Mutating a minibinder against a Pseudomonas phage tail assembly chaperone-like protein

The target is a phage tail assembly chaperone-like domain-containing protein from Pseudomonas.

Target sequence: MVNGENMTTYYYSAATSGFYNSDDHSELPGDVVEIGKELLDQLVLGNSTGLIIVPDGKGLPICVSRESLMSDDDLAGTIRQRRDSLLAESDWVSLRANETGKAVPATWLAYRTALRDLPSQAGWPRNIEWPTAPST

Starting binder sequence: RRIFYIPDNAIRLGETDNYRFFLQLEPEEDTITYYLYVVDKKNGGKIVEVIELTKDLDEKESFADVFWRLVRLFRELNQ

A model of the two together, with the target as the first chain:
Amino acid sequence: MVNGENMTTYYYSAATSGFYNSDDHSELPGDVVEIGKELLDQLVLGNSTGLIIVPDGKGLPICVSRESLMSDDDLAGTIRQRRDSLLAESDWVSLRANETGKAVPATWLAYRTALRDLPSQAGWPRNIEWPTAPST
Amino acid sequence: RRIFYIPDNAIRLGETDNYRFFLQLEPEEDTITYYLYVVDKKNGGKIVEVIELTKDLDEKESFADVFWRLVRLFRELNQ
Repeated sequence: MVNGENMTTYYYSAATSGFYNSDDHSELPGDVVEIGKELLDQLVLGNSTGLIIVPDGKGLPICVSRESLMSDDDLAGTIRQRRDSLLAESDWVSLRANETGKAVPATWLAYRTALRDLPSQAGWPRNIEWPTAPST
Repeated sequence: RRIFYIPDNAIRLGETDNYRFFLQLEPEEDTITYYLYVVDKKNGGKIVEVIELTKDLDEKESFADVFWRLVRLFRELNQ
């Protein structure tokens, strides 16, 4: 009765960004590559967690992060926006120091300096180390 | 009839002469929901159906088996 369950072949087409199988598709894009069912299941699972499926240099599907799809300039812009938010969230330490006539605590000064210096890191913008905010 | 949008992360599941299919999976704590979007290629590329199925995550069933079974079900019901 069910003859196709043992011989289904799965395909990926980079040109269409689509998945196909031998049982359900009468025409396949000319660029399809054969993939295993296990690989297909792993890609679908990765995609469900936020990864993006793209072709590699051989037209095989791989999961990548959204960051890897961004230009360096776009990624840098995103990081600067987060940095500026963290600076704004910590501006109170400068305001309190000014109101009380006291110096900014050294830990907060180091944190805010590290935020301002993120673009100076050797790995900028693809491999950076975020400073940790002081507790308090 | 409602207007739907294909999610940016949807997976394209090939096409037939009349229809193109997209899959989105949404995991929860103990379940996963399949959304099959069906696009009518010949009527301006409109979404004509969204089929939803929720299954437990620890069921031992291939994602490939589930989503193409949904495609076949749609085709059978719309023949």

All structures and binding outcomes here are computed from models of the two proteins together, not measured.

Round 1 makes three mutations in the starting binder, our first working design: Asn9→Met, Arg12→Gln and Leu25→His. Asn9, in a loop, hydrogen-bonds through its backbone to target Asn47. Arg12, on the first strand, hydrogen-bonds to the backbone of target Thr16, rests against Gly18 and pairs backbones with Phe19. Leu25, on the second strand, covers target Val44 and Ser48. The variant ranks far worse and cannot be placed reliably on the target. Polar histidine may suit Val44 poorly, but any of the three could be responsible.

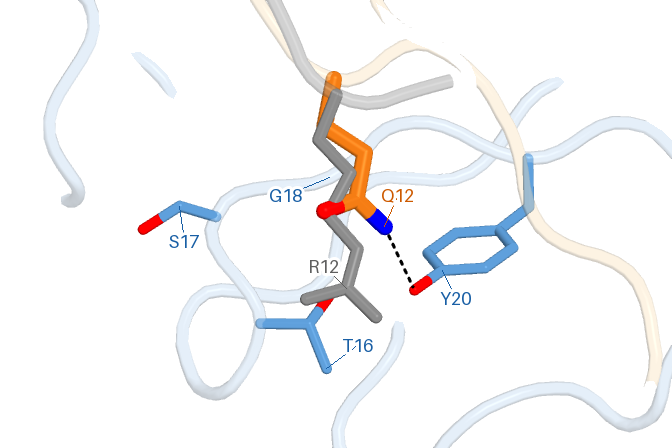
Arg12→Gln near target Thr16, Ser17, Gly18 and Tyr20, with the old side chain gray, the new one orange and target residues blue. These views use one predicted model apiece and draw its polar contacts as dashes; the description keeps to bonds found in a majority of the models.

Round 2 combines Ile11→Val, Ser62→Gly and Phe67→Leu. Ile11, on the first strand, nestles among target Phe19, Val44, Asn47 and Ile53. Ser62, just before the helix, hydrogen-bonds to target Asp41, and Phe67, within the helix, lies against target Leu40 and Val44. The predicted loss is large. Valine keeps only Phe19 and Asn47, glycine loses the hydrogen bond, and leucine merely grazes Val44. All three side chains shrink, and a new salt bridge from binder Arg72 to target Asp23 apparently cannot make up for the thinner packing.

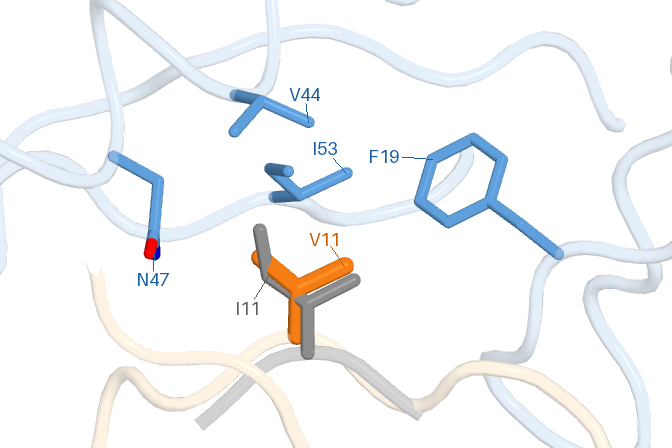
Ile11→Val with target Phe19, Val44, Asn47 and Ile53.

Round 3 tries Ile11→Thr alone, in that same largely nonpolar pocket. It comes out behind in the prediction. Threonine still meets target Phe19 and Val44 and hydrogen-bonds to Asn47, but no longer reaches Ile53. Filling the pocket seems to be worth more than a polar bond at its edge.

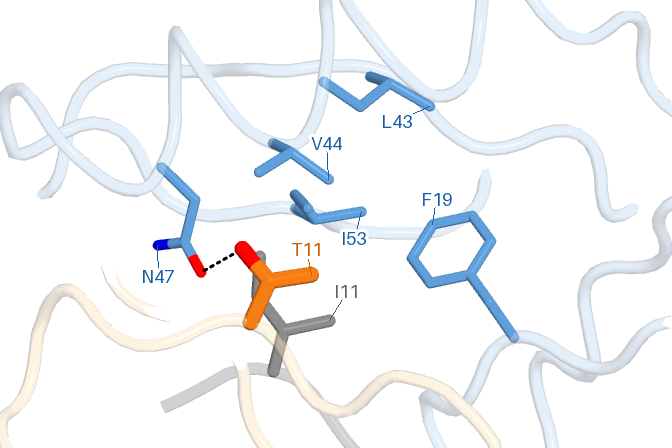
Ile11→Thr with target Phe19, Leu43, Val44, Asn47 and Ile53.

Round 4 brings Leu13→Gln, Leu23→Tyr and Phe63→His. The backbone of Leu13 hydrogen-bonds to target His25, and Leu23, on the second strand, only brushes target Val44. Phe63, at the start of the helix, leans on target Asp41, Val44 and Leu45, with a backbone hydrogen bond to Asp41. The variant is predicted to bind far more weakly, and no trustworthy complex emerges. Each mutation adds polarity, perhaps unwelcome beside Val44 and Leu45, though their effects cannot be separated.

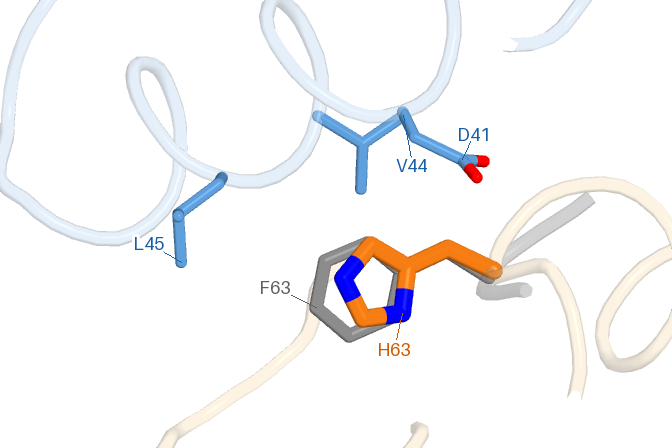
Phe63→His with target Asp41, Val44 and Leu45.

Round 5 introduces Gly14→Val, Ala64→His and Phe67→Val. Gly14 pairs backbones with target Phe19. Ala64, in the helix, sits among target Tyr10, Lys37 and Leu40 and bonds through its backbone to Asp41, while Phe67 covers Leu40 and Val44. The set ranks much worse, with no dependable binding geometry. Crowding at the two small positions and a gap at the large one are all plausible causes.

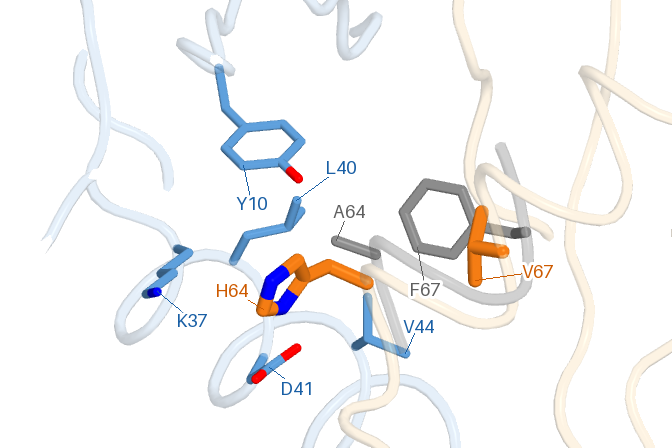
Ala64→His and Phe67→Val with target Tyr10, Lys37, Leu40, Asp41 and Val44.

Round 6 makes the single mutation Arg12→Glu, replacing the residue that runs along target Thr16 and Gly18. It is predicted to impair binding severely, and the binder's placement becomes uncertain. Glutamate cannot donate a side-chain hydrogen bond to a backbone carbonyl, and it may also cover this strand edge poorly.

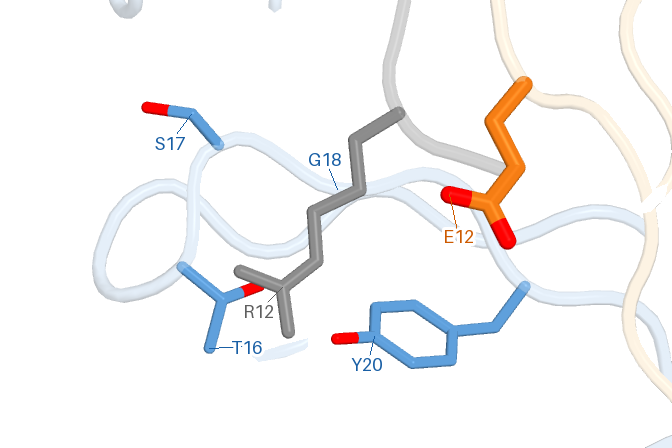
Arg12→Glu with target Thr16, Ser17, Gly18 and Tyr20.

Round 7 tests Arg72→Pro in the helix, where arginine lies against target Asp24 and forms a salt bridge with it. The result is a predicted loss. Proline makes no lasting contact with the target and, lacking a backbone amide hydrogen, may also distort the helix.

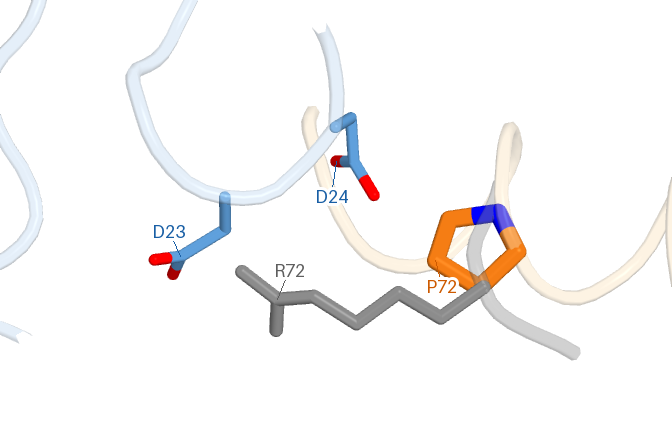
Arg72→Pro with target Asp23 and Asp24.

Round 8 substitutes Leu25→Met over target Val44 and Ser48. The variant falls far behind in the prediction. Methionine touches the same residues, so the contacts do not explain the drop. Leucine's branched, less flexible shape may simply fit better.

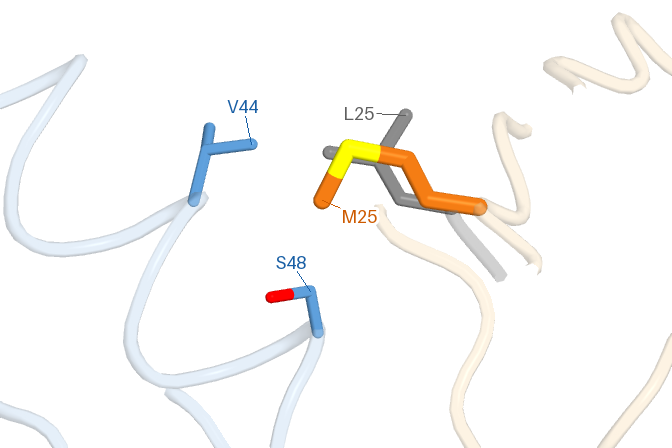
Leu25→Met with target Val44 and Ser48.

Round 9 joins Leu13→Asp, Ser62→Leu and Phe63→Met. The original residues bond to target His25 through the backbone, bond to Asp41, and cover Val44 and Leu45, respectively. Binding is predicted to be much weaker, and the model settles on no convincing arrangement. Losing the serine hydroxyl or the aromatic ring could matter, as could the new charge on the strand.

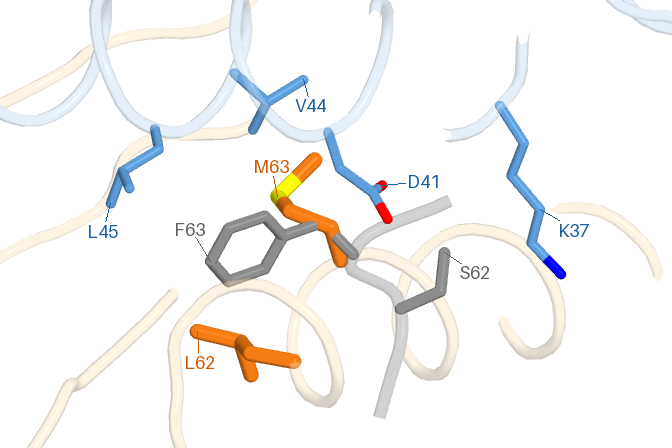
Phe63→Met and Ser62→Leu, with the variant laid onto the earlier design's pose, near target Lys37, Asp41, Val44 and Leu45.

Round 10 combines Ile11→Val, Leu13→Ile and Asp65→Ser. Ile11 fills the pocket beside target Phe19, Leu13 bonds to target His25, and Asp65, in the helix, forms a salt bridge with target Lys37. This is another large predicted loss. Valine again misses Val44 and Ile53, and the new isoleucine trades the His25 bond for contact with Phe19. Serine only skims Tyr10 and Lys37, and binder Ala64 also loses Lys37. The cost may be spread over both strand and helix.

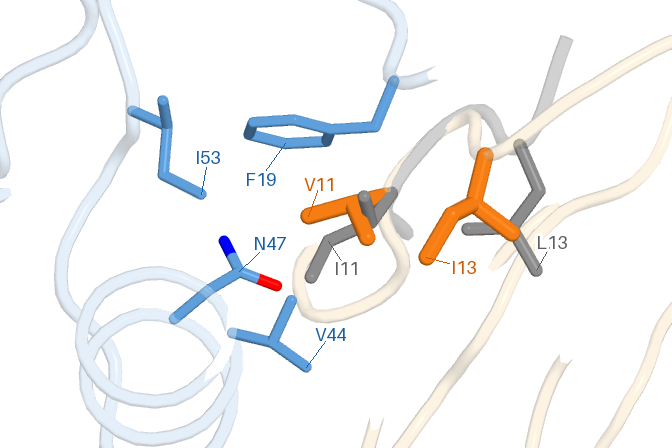
Ile11→Val and Leu13→Ile with target Phe19, Val44, Asn47 and Ile53.

Round 11 applies Phe67→Arg alone, at the ring that covers target Leu40 and Val44. It ranks far worse and yields no reliable complex. Burying a charge against these nonpolar side chains is probably costly. Since variants with leucine or valine here also fare badly, albeit alongside other mutations, the site may need bulk as well as hydrophobicity.

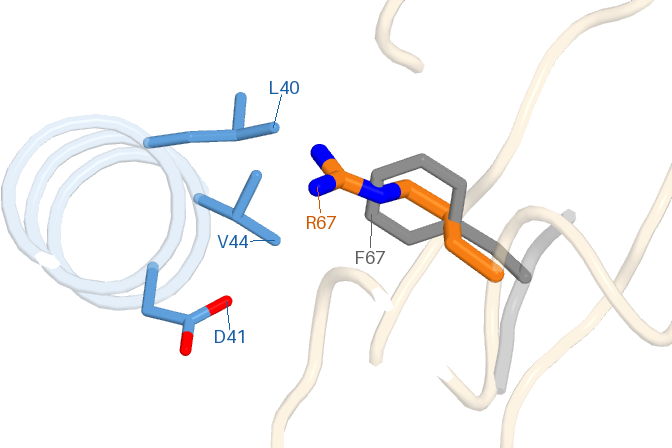
Phe67→Arg with target Leu40, Asp41 and Val44.

Round 12 tries Ile11→Phe in the pocket formed by target Phe19, Val44, Asn47 and Ile53. The mutation is predicted to impair binding greatly, leaving the binder without a well-defined position. The ring is probably too large where valine and threonine are too small, which suggests a pocket closely matched to isoleucine.

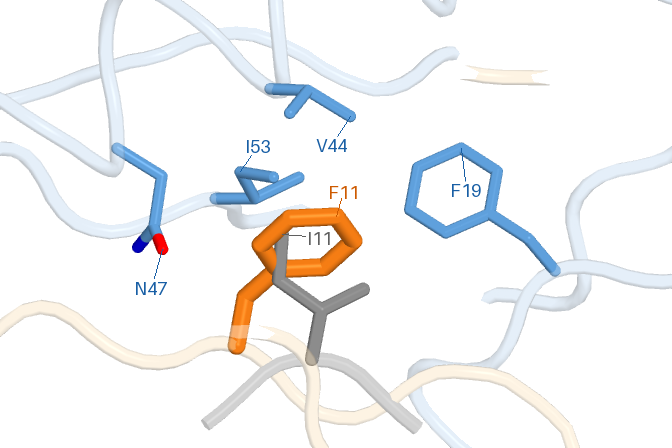
Ile11→Phe with target Phe19, Val44, Asn47 and Ile53.

Round 13 makes Leu13→Ser, at the residue whose backbone bonds to target His25. The variant is predicted to bind more weakly. Serine has only glancing contact with Phe19 and His25, and the bond is gone. Isoleucine loses it too, so leucine's particular shape may help hold the backbone in position.

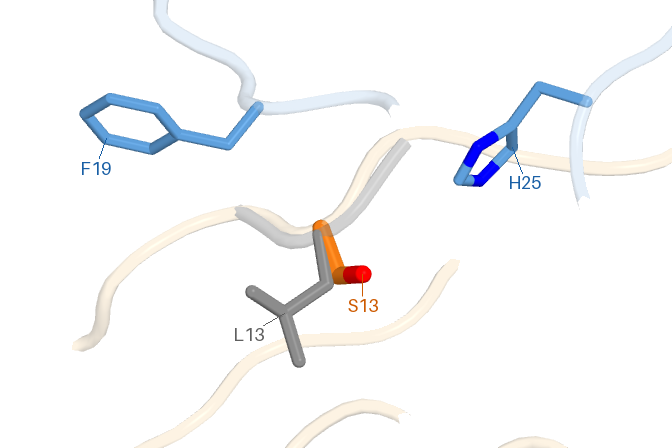
Leu13→Ser with target Phe19 and His25.

Round 14 tests Asp65→Leu, replacing the salt-bridge partner of target Lys37. It comes out far behind in the prediction. Leucine finds no consistent partner on the target, and the lost charge pair probably contributes to the decline.

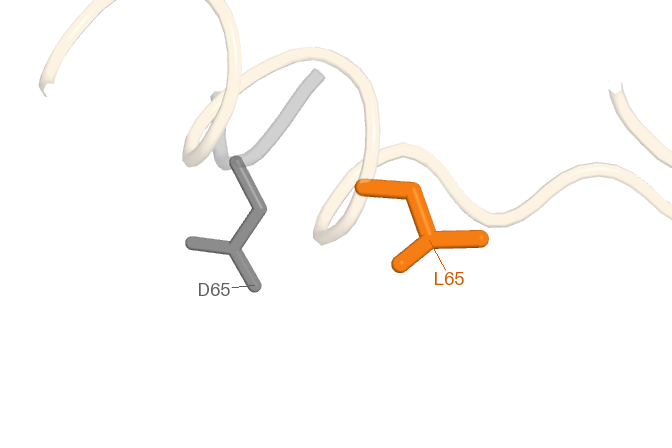
Asp65→Leu, with the old binder laid onto the new pose and no target residue close enough to be drawn.

Round 15 groups Leu13→Ile, Gly14→Lys and Ala64→Leu. Leu13 and Gly14 make backbone bonds to target His25 and Phe19, while Ala64 sits against target Tyr10, Lys37 and Leu40. The variant ranks much worse and cannot be positioned with confidence. Lysine and leucine may be too bulky for their sites, though no one mutation can be blamed.

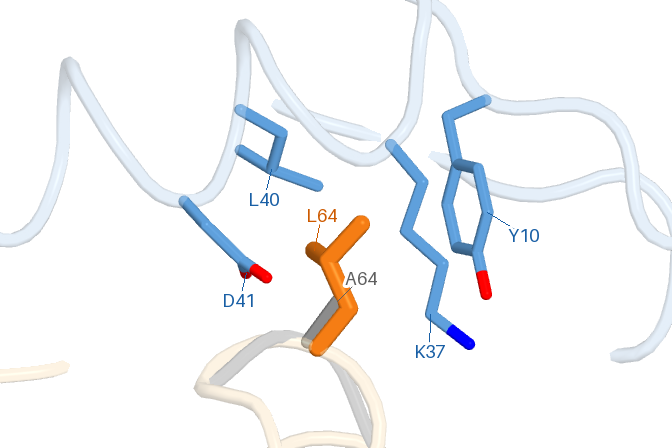
Ala64→Leu, with the variant laid onto the earlier design's pose, near target Tyr10, Lys37, Leu40 and Asp41.

Round 16 makes Ala64→Thr alone, at that same site among target Tyr10, Lys37 and Leu40, where the backbone bonds to Asp41. The variant is predicted to bind more tightly and replaces the starting binder as the working design. Threonine preserves alanine's contacts and adds a side-chain hydrogen bond to Asp41. It appears compact enough for a space that histidine and leucine may overfill, while offering the nearby carboxylate a hydroxyl.

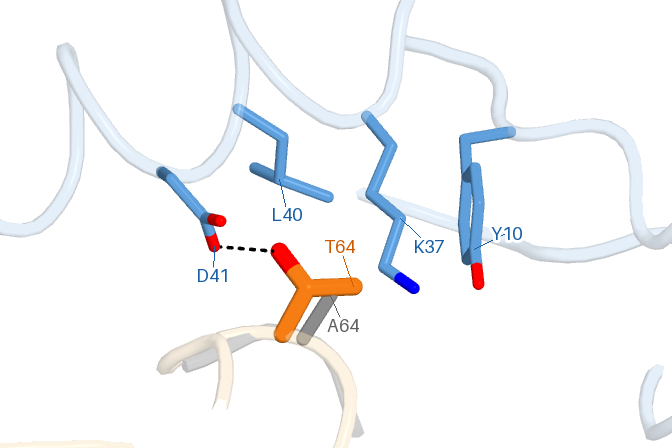
Ala64→Thr with target Tyr10, Lys37, Leu40 and Asp41.

Round 17 adds Asp65→Glu to the new working design, lengthening the side chain that pairs with target Lys37. A large predicted loss follows, and the mutation is set aside. Glutamate keeps the salt bridge and lies along Lys37, while binder Leu23 and Ser62 gain contact with target Val44 and Lys37, respectively. However, binder Asn9 loses its bond to target Asn47, Pro27 leaves target Ser48, and Phe67 leaves target Leu40. The longer side chain may shift the whole binder, so the right charge alone is not enough.

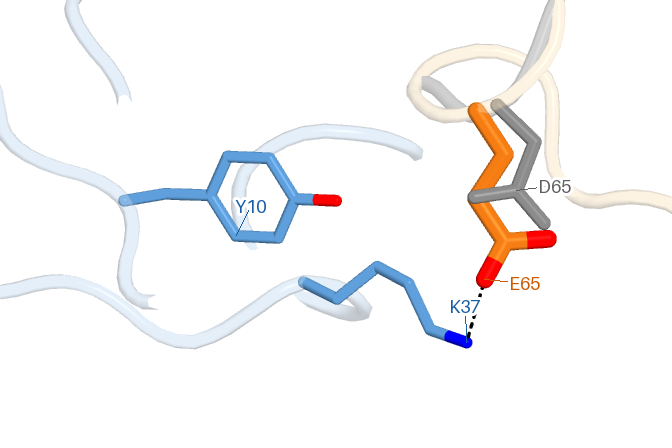
Asp65→Glu with target Tyr10 and Lys37.

Round 18 combines Arg12→Phe, Gln24→Glu and Asp65→Glu, again on the Thr64 design. Arg12 runs along target Thr16, Gly18 and Phe19; Gln24, on the second strand, has no regular contact with the target; and Asp65 pairs with target Lys37. The variant comes out ahead in the prediction, and all three mutations enter the working design. Phenylalanine gives up the hydrogen bond to Thr16 but spreads over Thr16, Ser17 and Gly18, keeping the backbone pairing with Phe19. Its flat ring may cover this edge better than glutamine or glutamate can. Binder Glu24 stays clear of the target, and Glu65 both lies along Lys37 and forms a salt bridge with it. Binder Ser62 gains a hydrogen bond to Lys37, while Phe63 loses its packing against Asp41. Because Asp65→Glu alone ranks far worse, the gain depends on one or both of its companions, but neither is tested separately.

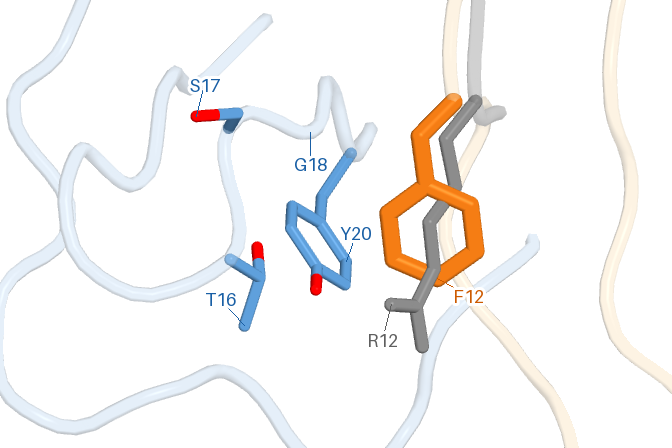
Arg12→Phe with target Thr16, Ser17, Gly18 and Tyr20.

This is the best design overall. It carries Arg12→Phe, Gln24→Glu, Ala64→Thr and Asp65→Glu, ranks far better than the starting binder, and has a confidently predicted interface that also includes a salt bridge from binder Asp8 to target Arg66.

Final binder sequence: RRIFYIPDNAIFLGETDNYRFFLELEPEEDTITYYLYVVDKKNGGKIVEVIELTKDLDEKESFTEVFWRLVRLFRELNQ

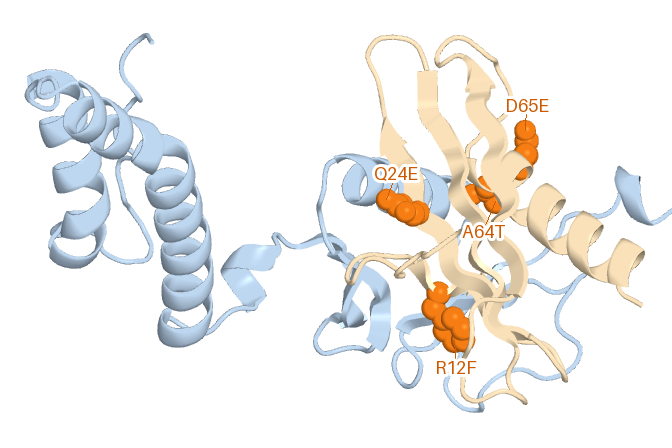
The whole final complex, with the target pale blue, the binder pale orange and the side chains that differ from the start as orange spheres.

The predictions favor a binder that fits closely over the nonpolar surface around target Phe19, Leu40, Val44, Leu45 and Ile53. Isoleucine at binder position 11, leucine at 25 and phenylalanine at 63 and 67 do this work, although position 63 is only ever changed in combination. Binder residues 12 to 14 lie along the target's strand edge, with leucine at 13, glycine at 14 and, in the best combination, phenylalanine at 12. Binder Trp68, never mutated, spans target Tyr10, Phe19, Tyr20, Asn21 and His25.

Around this core, the predictions favor matched polar partners: small hydroxyl-bearing side chains at binder positions 62 and 64 for target Asp41, arginines at 72 and 75 for target Asp24, and an acid at 65 for target Lys37, with glutamate favored there only alongside the changes at 12 and 24. They disfavor resizing position 11, methionine at 25, a charge at 67, glutamate at 12 and proline at 72, and less certainly, bulky side chains at 14 and 64.